# Mutations in a minibinder against PTS cellobiose transporter subunit IIB

The target is PTS cellobiose transporter subunit IIB from Lactobacillales.

Target sequence: MKRALIICAGGMSSSLIAKKTTDYLQGKGKDIELDATSQSQGAKMIEKDEFDLYLVSPQTKMYFSSLEKAANKKGKPIVNIPPQAYVPIPMGIEKMAKLVENNI

Starting binder sequence: GYDYERIVDRAEEEFRDMVEILEEYIGKGKMSEDAARIVARQAIEGYLENMDPRLRRRLSEEDIERATRLMLRRARRRAHR

Structure prediction before any mutation:
């Protein structure tokens, strides 16, 4: 199983997007799981090295450079999530799933 | 109470691209009430967590909901302009 981590501003909405995207990908037969964490925990979670891809939410894009440094030290890809992929409707979840598949 | 208008002003300035997506999808009928609330709340929480964390710590869940509802009300008005 491959795992991706959304680094976000916090709150339960990021867990919802992670769950909906996981369900979508696994419904397509992809062995991929998404999880979410807050920006304040982002570098710590990258250091744990338990994920294959890091995704930076639109609300936390200002932290991308510092998170990128941490991910690069672990040799892991990290990308910004475009706003259209961070919307909990079917079109948004499909865009998020494509982003994950293209970068994981 | 808190200055919810100022909170929403700052969140909209910081996350203009998200607000534009919210307005577009509301106007096109592509967004449920619950999905719209989630997007608006993400912008509010993002501003508070990143730019005003001291204020964030003082705000209750009800305060966040009030700011979210205000942002939604503005977005609906703009979507139908």
């Amino acid at each position: 199983m491959k795992r991706a981590l959304i680094i976000c501003a916090g709150g339960m909405s990021s867990s919802l997007i992670a769950k909906k995207t996981t369900d979508y990908l696994q419904g397509k037969g992809k062995d991929i799981e998404l999880d979410a964490t807050s920006q304040s925990q982002g570098a710590k979670m990258i250091e744990k090295d338990e994920f294959d891809l890091y995704l930076v939410s639109p609300q936390t894009k200002m932290y991308f450079s510092s998170l990128e440094k941490a991910a690069n030290k672990k040799g892991k890809p990290i990308v910004n999530i475009p706003p259209q992929a961070y919307v909990p409707i079917p079109m948004g979840i499909e865009k998020m799933a494509k982003l994950v598949e293209n970068n994981i | 109470g808190y200055d919810y208008e100022r909170i929403v002003d700052r969140a909209e300035e910081e996350f203009r691209d998200m607000v534009e997506i919210l307005e577009e999808y509301i106007g096109k009928g592509k967004m449920s009430e619950d999905a719209a609330r989630i997007v608006a709340r993400q912008a509010i929480e993002g501003y508070l967590e990143n730019m005003d964390p001291r204020l964030r710590r003082r705000l209750s869940e009800e305060d966040i909901e009030r700011a979210t509802r205000l942002m939604l009300r503005r977005a609906r008005r703009r979507a139908h302009r």

All structures and changes in binding described here are computed, not measured.

## Trial 1

The starting binder, as first parent, receives p.Met18Arg and p.Ile21Ser in helix 2 and p.Glu49Arg in helix 3. Met18 lies against target Pro58 and Gln59, Ile21 meets target Gln84, and Glu49 grazes target Ala9. The variant is predicted to bind much more weakly and is dropped. No reliable complex emerges; losing two hydrophobic side chains may contribute.

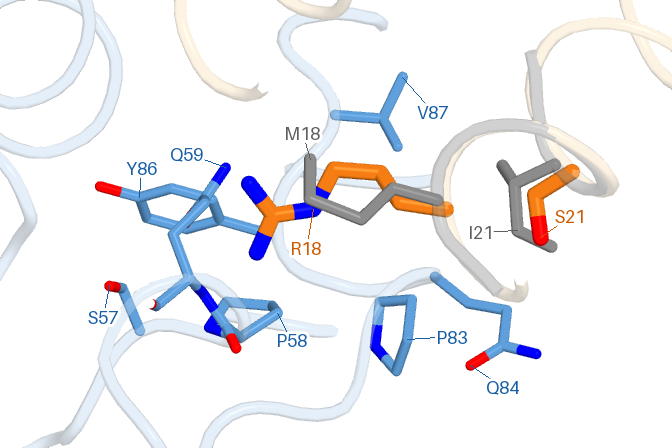
Mutations p.Met18Arg and p.Ile21Ser overlaid on the parent's pose near target Pro58, Gln59 and Gln84, with old side chains gray, new ones orange and target residues blue. Here and below, any dashes link polar atoms that lie close in one sampled model; a bond that most other predictions lack is treated as absent in the text.

## Trial 2

This trial pairs p.Met18Tyr, beside target Pro58 and Gln59, with p.Val39Trp in helix 3, where valine brushes target Val87 and Pro88. The predicted effect is strongly negative, and the parent stays. The binder's placement becomes uncertain, perhaps because one or both aromatic side chains lack room.

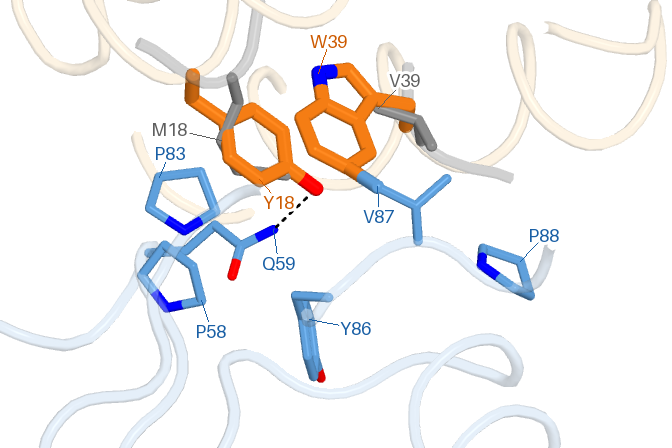
Mutations p.Met18Tyr and p.Val39Trp near target Pro58, Gln59, Val87 and Pro88.

## Trial 3

In helix 3, p.Gln42Gly removes a side chain that hydrogen-bonds to target Ser13 and rests against target Tyr86. The mutation is predicted to be neutral and is not kept. Glycine only skims target Gln59, but binder Ile21 and Asn50 gain contacts with target Pro83 and Met62, respectively, which may compensate.

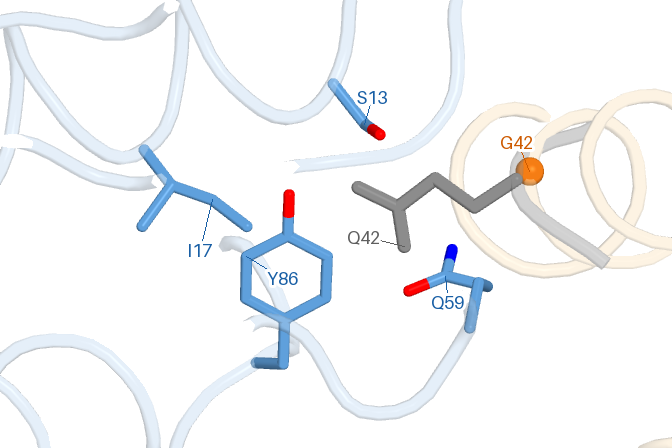
Mutation p.Gln42Gly with target Ser13, Gln59 and Tyr86.

## Trial 4

Mutations p.Phe15Tyr and p.Met31Gly alter loop residues that touch target Gln59 and Val87, respectively. Predicted binding is about unchanged, so the parent stays. Tyr15 adds a hydrogen bond to the target Gln59 backbone and reaches target Met62, whereas Gly31 gives up the Val87 contact. Gains and losses may cancel.

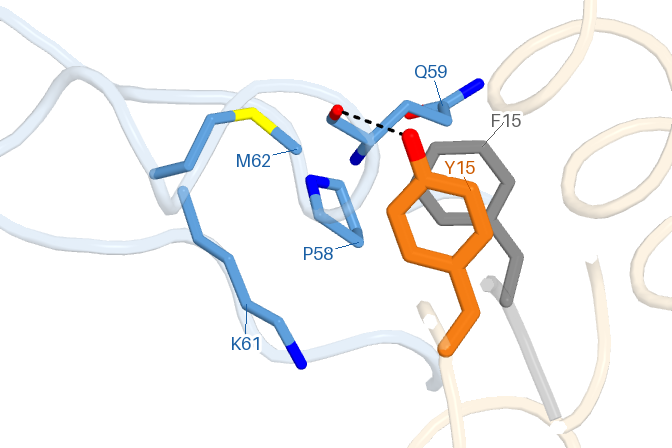
Mutation p.Phe15Tyr beside target Gln59 and Met62.

## Trial 5

This trial combines p.Asp17Glu, p.Ile38Tyr and p.Asn50Asp. Asp17, in helix 2, forms a salt bridge with target Lys61; in helix 3, Ile38 contacts target Pro88 and Asn50 hydrogen-bonds to the target Gln59 backbone. The set is predicted to be strongly deleterious and is discarded. No dependable binding mode remains. Aspartate cannot donate a hydrogen bond as asparagine does, which is one possible cause.

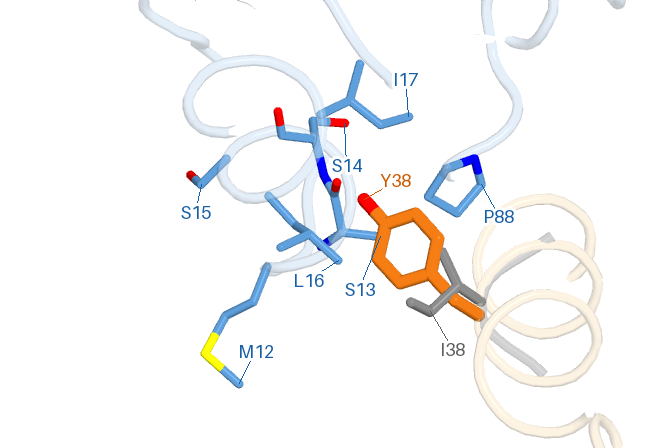
Mutation p.Ile38Tyr overlaid on the parent's pose near target Ser13, Leu16, Ile17 and Pro88.

## Trial 6

In helix 2, p.Tyr25Met replaces a ring lying across target Val87, Ile89 and Met91. It is predicted to impair binding and is dropped. The complex is poorly defined, suggesting that a flexible chain covers this hydrophobic patch less well than tyrosine.

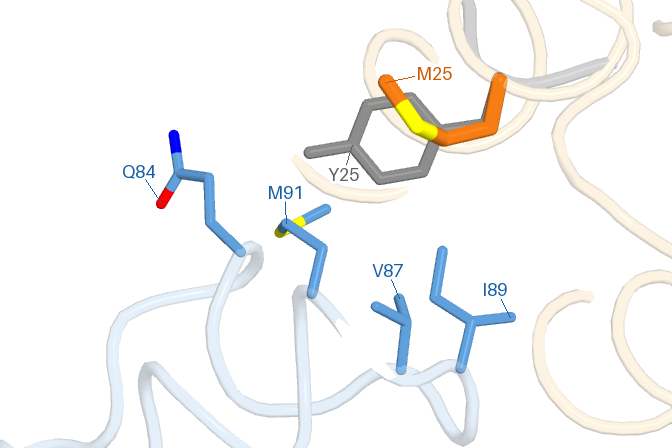
Mutation p.Tyr25Met with target Val87, Ile89 and Met91.

## Trial 7

Helix 3 receives p.Ala35Val, p.Ile38Val and p.Asn50Phe. Ala35 lightly touches target Pro88 and Ile89, Ile38 rests on that proline, and Asn50 bonds to the target Gln59 backbone. The variant comes out behind in the prediction and is not kept. Without a trustworthy structure, contacts cannot show which mutation is responsible.

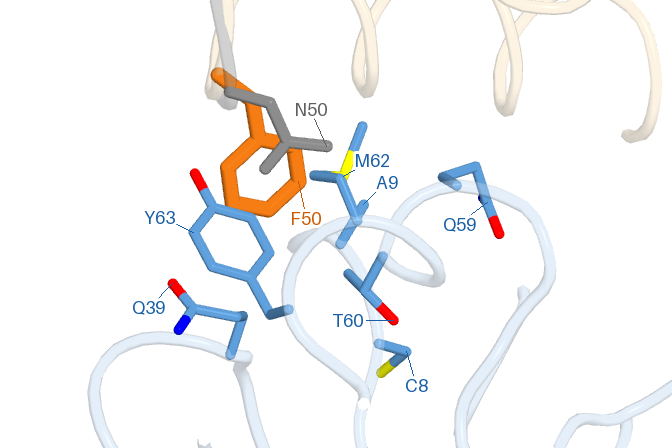
Mutation p.Asn50Phe near target Ala9, Gln59 and Tyr63.

## Trial 8

Mutation p.Gly46Phe adds a ring in helix 3, where glycine just reaches target Ala9 and Gln59. The predicted effect is negative, and the parent stays. The binder no longer docks convincingly, possibly because the helix passes too close to the target here to admit a ring.

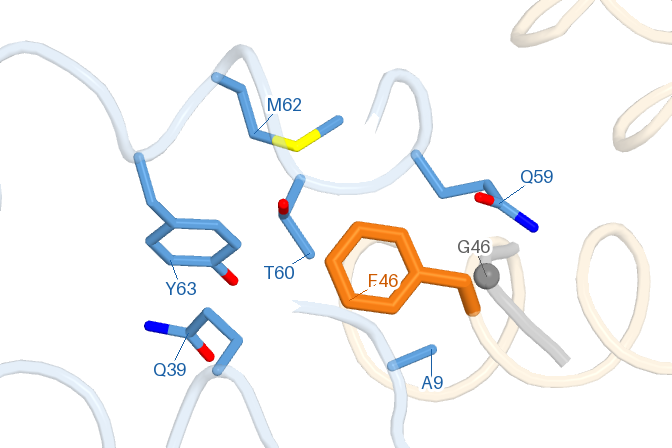
Mutation p.Gly46Phe near target Ala9 and Gln59.

## Trial 9

Mutation p.Met18Gln puts an amide where methionine meets target Pro58 and Gln59. The variant is predicted to bind more tightly and becomes the parent. Gln18 contacts target Pro58 and Pro83, while binder Ile21 gains target Pro83 and binder Asn50 gains target Met62. The salt bridge from binder Asp17 to target Lys61 is lost. A polar side chain of about methionine's size may suit the target backbone here without crowding it.

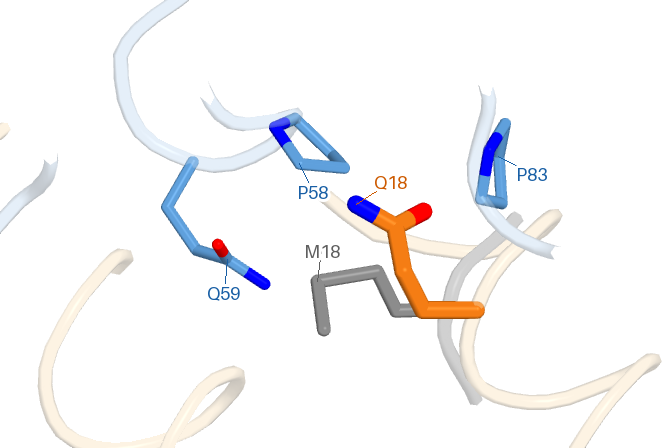
Mutation p.Met18Gln with target Pro58, Gln59 and Pro83.

## Trial 10

This trial pairs p.Ile21Val with p.Asn50Phe. Ile21 contacts target Pro83 and Gln84, while Asn50 bonds to the target Gln59 backbone and touches target Met62. The pair is predicted to improve binding greatly and is carried forward.

Val21 keeps the same partners, Phe50 settles among target Ala9, Gln39, Thr60 and Tyr63, and binder Gln18 gains a hydrogen bond to target Gln59. Burying the ring plausibly outweighs asparagine's lost bond, although neither mutation is tested alone. Phe50 also appears in the unfavorable trial 7, so the accompanying residues seem to matter.

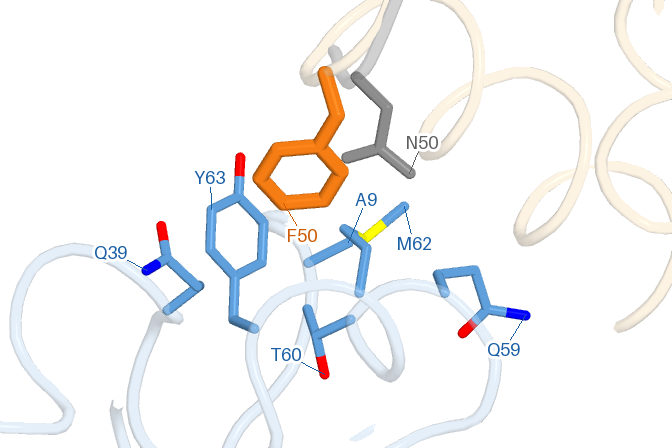
Mutation p.Asn50Phe among target Ala9, Gln39, Thr60 and Tyr63.

## Trial 11

Mutation p.Glu49Val replaces a glutamate that now hydrogen-bonds to the target Gly10 backbone. It is predicted to be neutral and is not retained. Valine merely grazes target Ala9, so the lost bond probably contributes little.

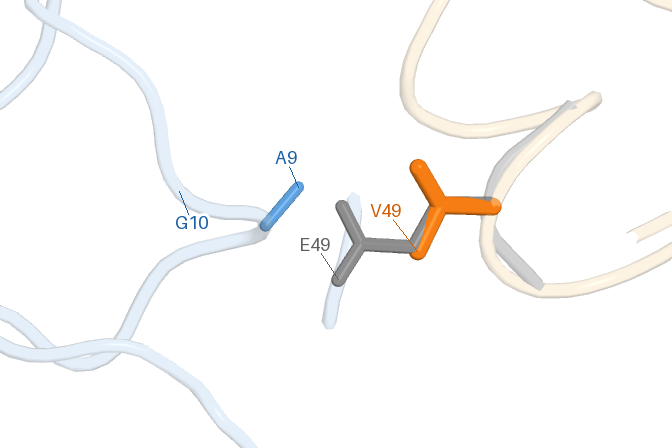
Mutation p.Glu49Val beside target Ala9 and Gly10.

## Trial 12

Here p.Ile38Phe accompanies p.Glu49Val, changing residues that contact target Pro88 and Gly10, respectively. The variant comes out level in the prediction, and the parent stays. Phe38 keeps target Pro88 and adds Ser13, Leu16, Ile17 and Tyr86, while Val49 loses the backbone bond. The contacts do not explain why broader packing brings no gain.

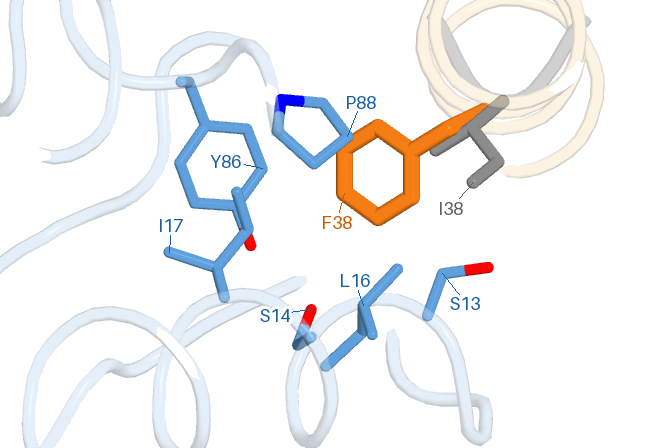
Mutation p.Ile38Phe among target Ser13, Leu16, Ile17, Tyr86 and Pro88.

## Trial 13

This trial combines p.Phe15Gly, p.Ala35Gln and p.Phe50Leu. Phe15 touches target Gln59, Ala35 sits on target Pro88, and Phe50 fills the site around target Ala9 and Tyr63. The variant is predicted to bind much more weakly and is discarded. Gly15 makes no lasting contact, Gln35 shifts to target Ile89, and Leu50 retains only target Tyr63. Binder Met31, Ile38 and Glu49 also lose contacts, suggesting that the whole interface loosens.

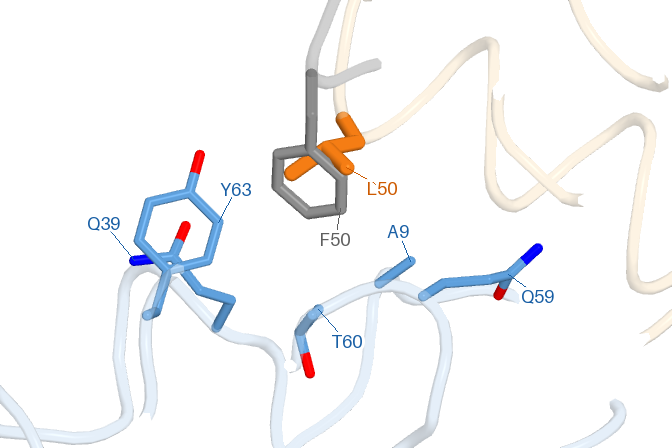
Mutation p.Phe50Leu with target Ala9, Gln39, Thr60 and Tyr63.

## Trial 14

Mutations p.Gly46Met and p.Glu49Gln replace the glycine near target Ala9 and Gln59 and the glutamate bonded to target Gly10. The predicted effect is strongly negative, and neither is kept. No reliable complex is obtained. Crowding at position 46 is the likelier cause, since phenylalanine there is also unfavorable and position 49 tolerates valine.

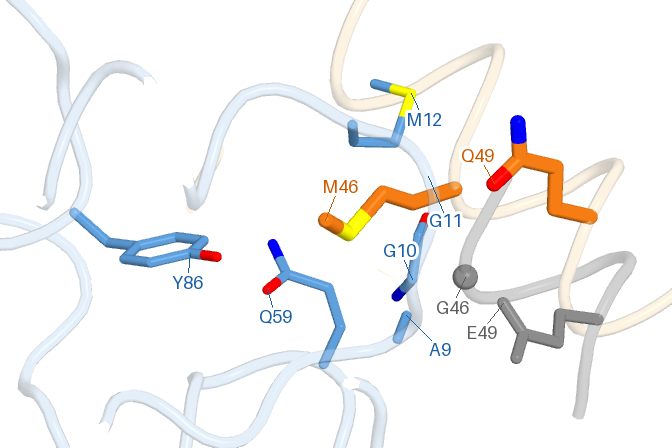
Mutations p.Gly46Met and p.Glu49Gln near target Ala9, Gly10 and Gln59.

## Trial 15

This trial combines p.Ser32Thr, p.Ile38Phe and p.Glu49Ile. Loop residue Ser32 has no consistent partner, Ile38 touches target Pro88, and Glu49 bonds to target Gly10. The set is predicted to be beneficial and gives the new parent.

Thr32 brushes target Ile89, Phe38 repeats its contacts from trial 12, and Ile49 rests against target Ala9. Binder Gln18 loses its bond to target Gln59. Because Phe38 with Val49 is neutral, the gain may come from isoleucine's longer reach, from Thr32 or from the combination.

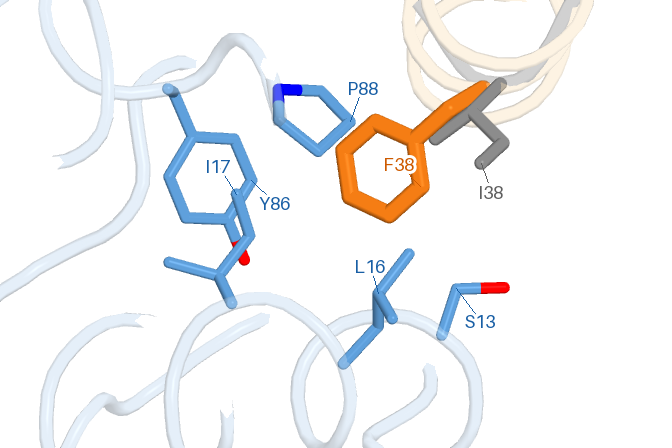
Mutation p.Ile38Phe with target Ser13, Leu16, Ile17, Tyr86 and Pro88.

## Trial 16

Mutations p.Ala35Phe and p.Phe38Tyr enlarge two residues that touch target Pro88, with Phe38 also reaching the target helix bearing Leu16 and Ile17. The pair is predicted to impair binding severely and is dropped. The binding mode becomes uncertain. A ring at position 35 may clash, or the new hydroxyl may be costly to bury; Tyr38 also features in the unfavorable trial 5.

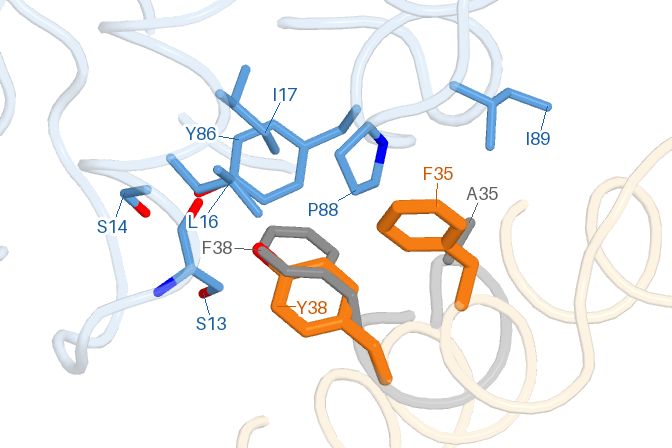
Mutations p.Phe38Tyr and p.Ala35Phe near target Leu16, Ile17, Pro88 and Ile89.

## Trial 17

Helix 2 receives p.Asp17Phe and p.Tyr25Phe. Asp17 now only skims target Pro83, while Tyr25 covers target Gln84, Val87, Ile89 and Met91. The variant comes out behind in the prediction, and the parent stays. Phe17 finds no stable partner and Phe25 keeps tyrosine's contacts, so the contacts leave the decline unexplained.

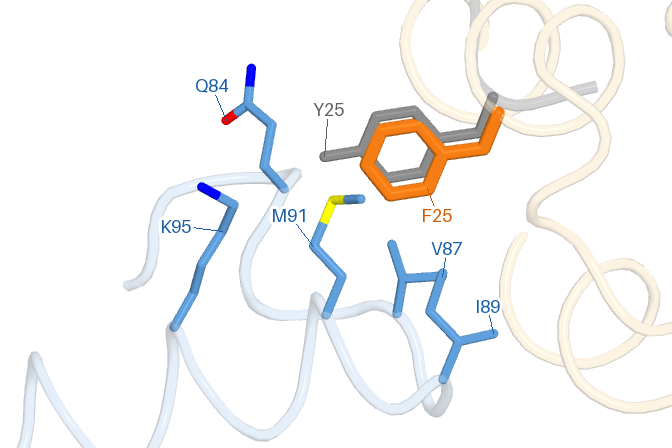
Mutation p.Tyr25Phe with target Gln84, Val87, Ile89 and Met91.

## What the predictions favor

The best design comes from trial 15 and is predicted to bind much more tightly than the starting binder. It carries p.Met18Gln, p.Ile21Val, p.Ser32Thr, p.Ile38Phe, p.Glu49Ile and p.Asn50Phe.

Final binder sequence: GYDYERIVDRAEEEFRDQVEVLEEYIGKGKMTEDAARFVARQAIEGYLIFMDPRLRRRLSEEDIERATRLMLRRARRRAHR

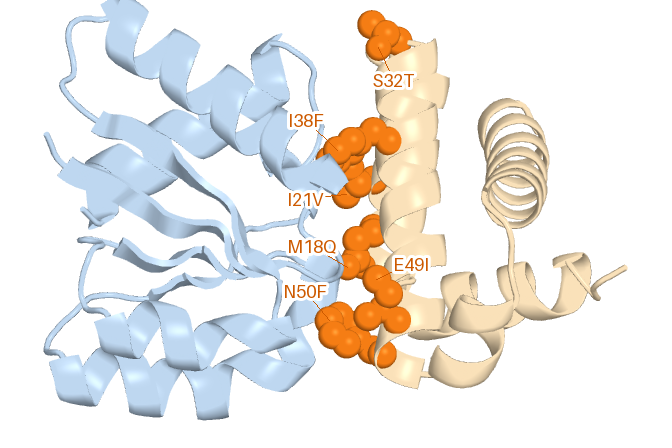
The final complex, with the target pale blue, the binder pale orange and side chains that differ from the start as orange spheres.

The predictions favor largely hydrophobic packing from binder helices 2 and 3. In helix 3, Phe50 occupies the site formed by target Ala9, Gln39, Thr60, Met62 and Tyr63, Phe38 spans the surface between target Leu16 and Pro88, and Ile49 meets target Ala9. Each of these is supported only in combination with other mutations. In helix 2, single mutations favor Tyr25 over methionine against target Val87, Ile89 and Met91, and Gln18 over methionine beside target Pro58, whose backbone it hydrogen-bonds in the final model.

The polar contacts of binder Asp17, Gln42 and Glu49 appear dispensable. The predictions argue against bulk at binder position 46. Less certainly, because the mutations come in groups, they also disfavor larger residues at positions 18, 35 and 39, tyrosine at 38, and loss of the rings at 15 and 50.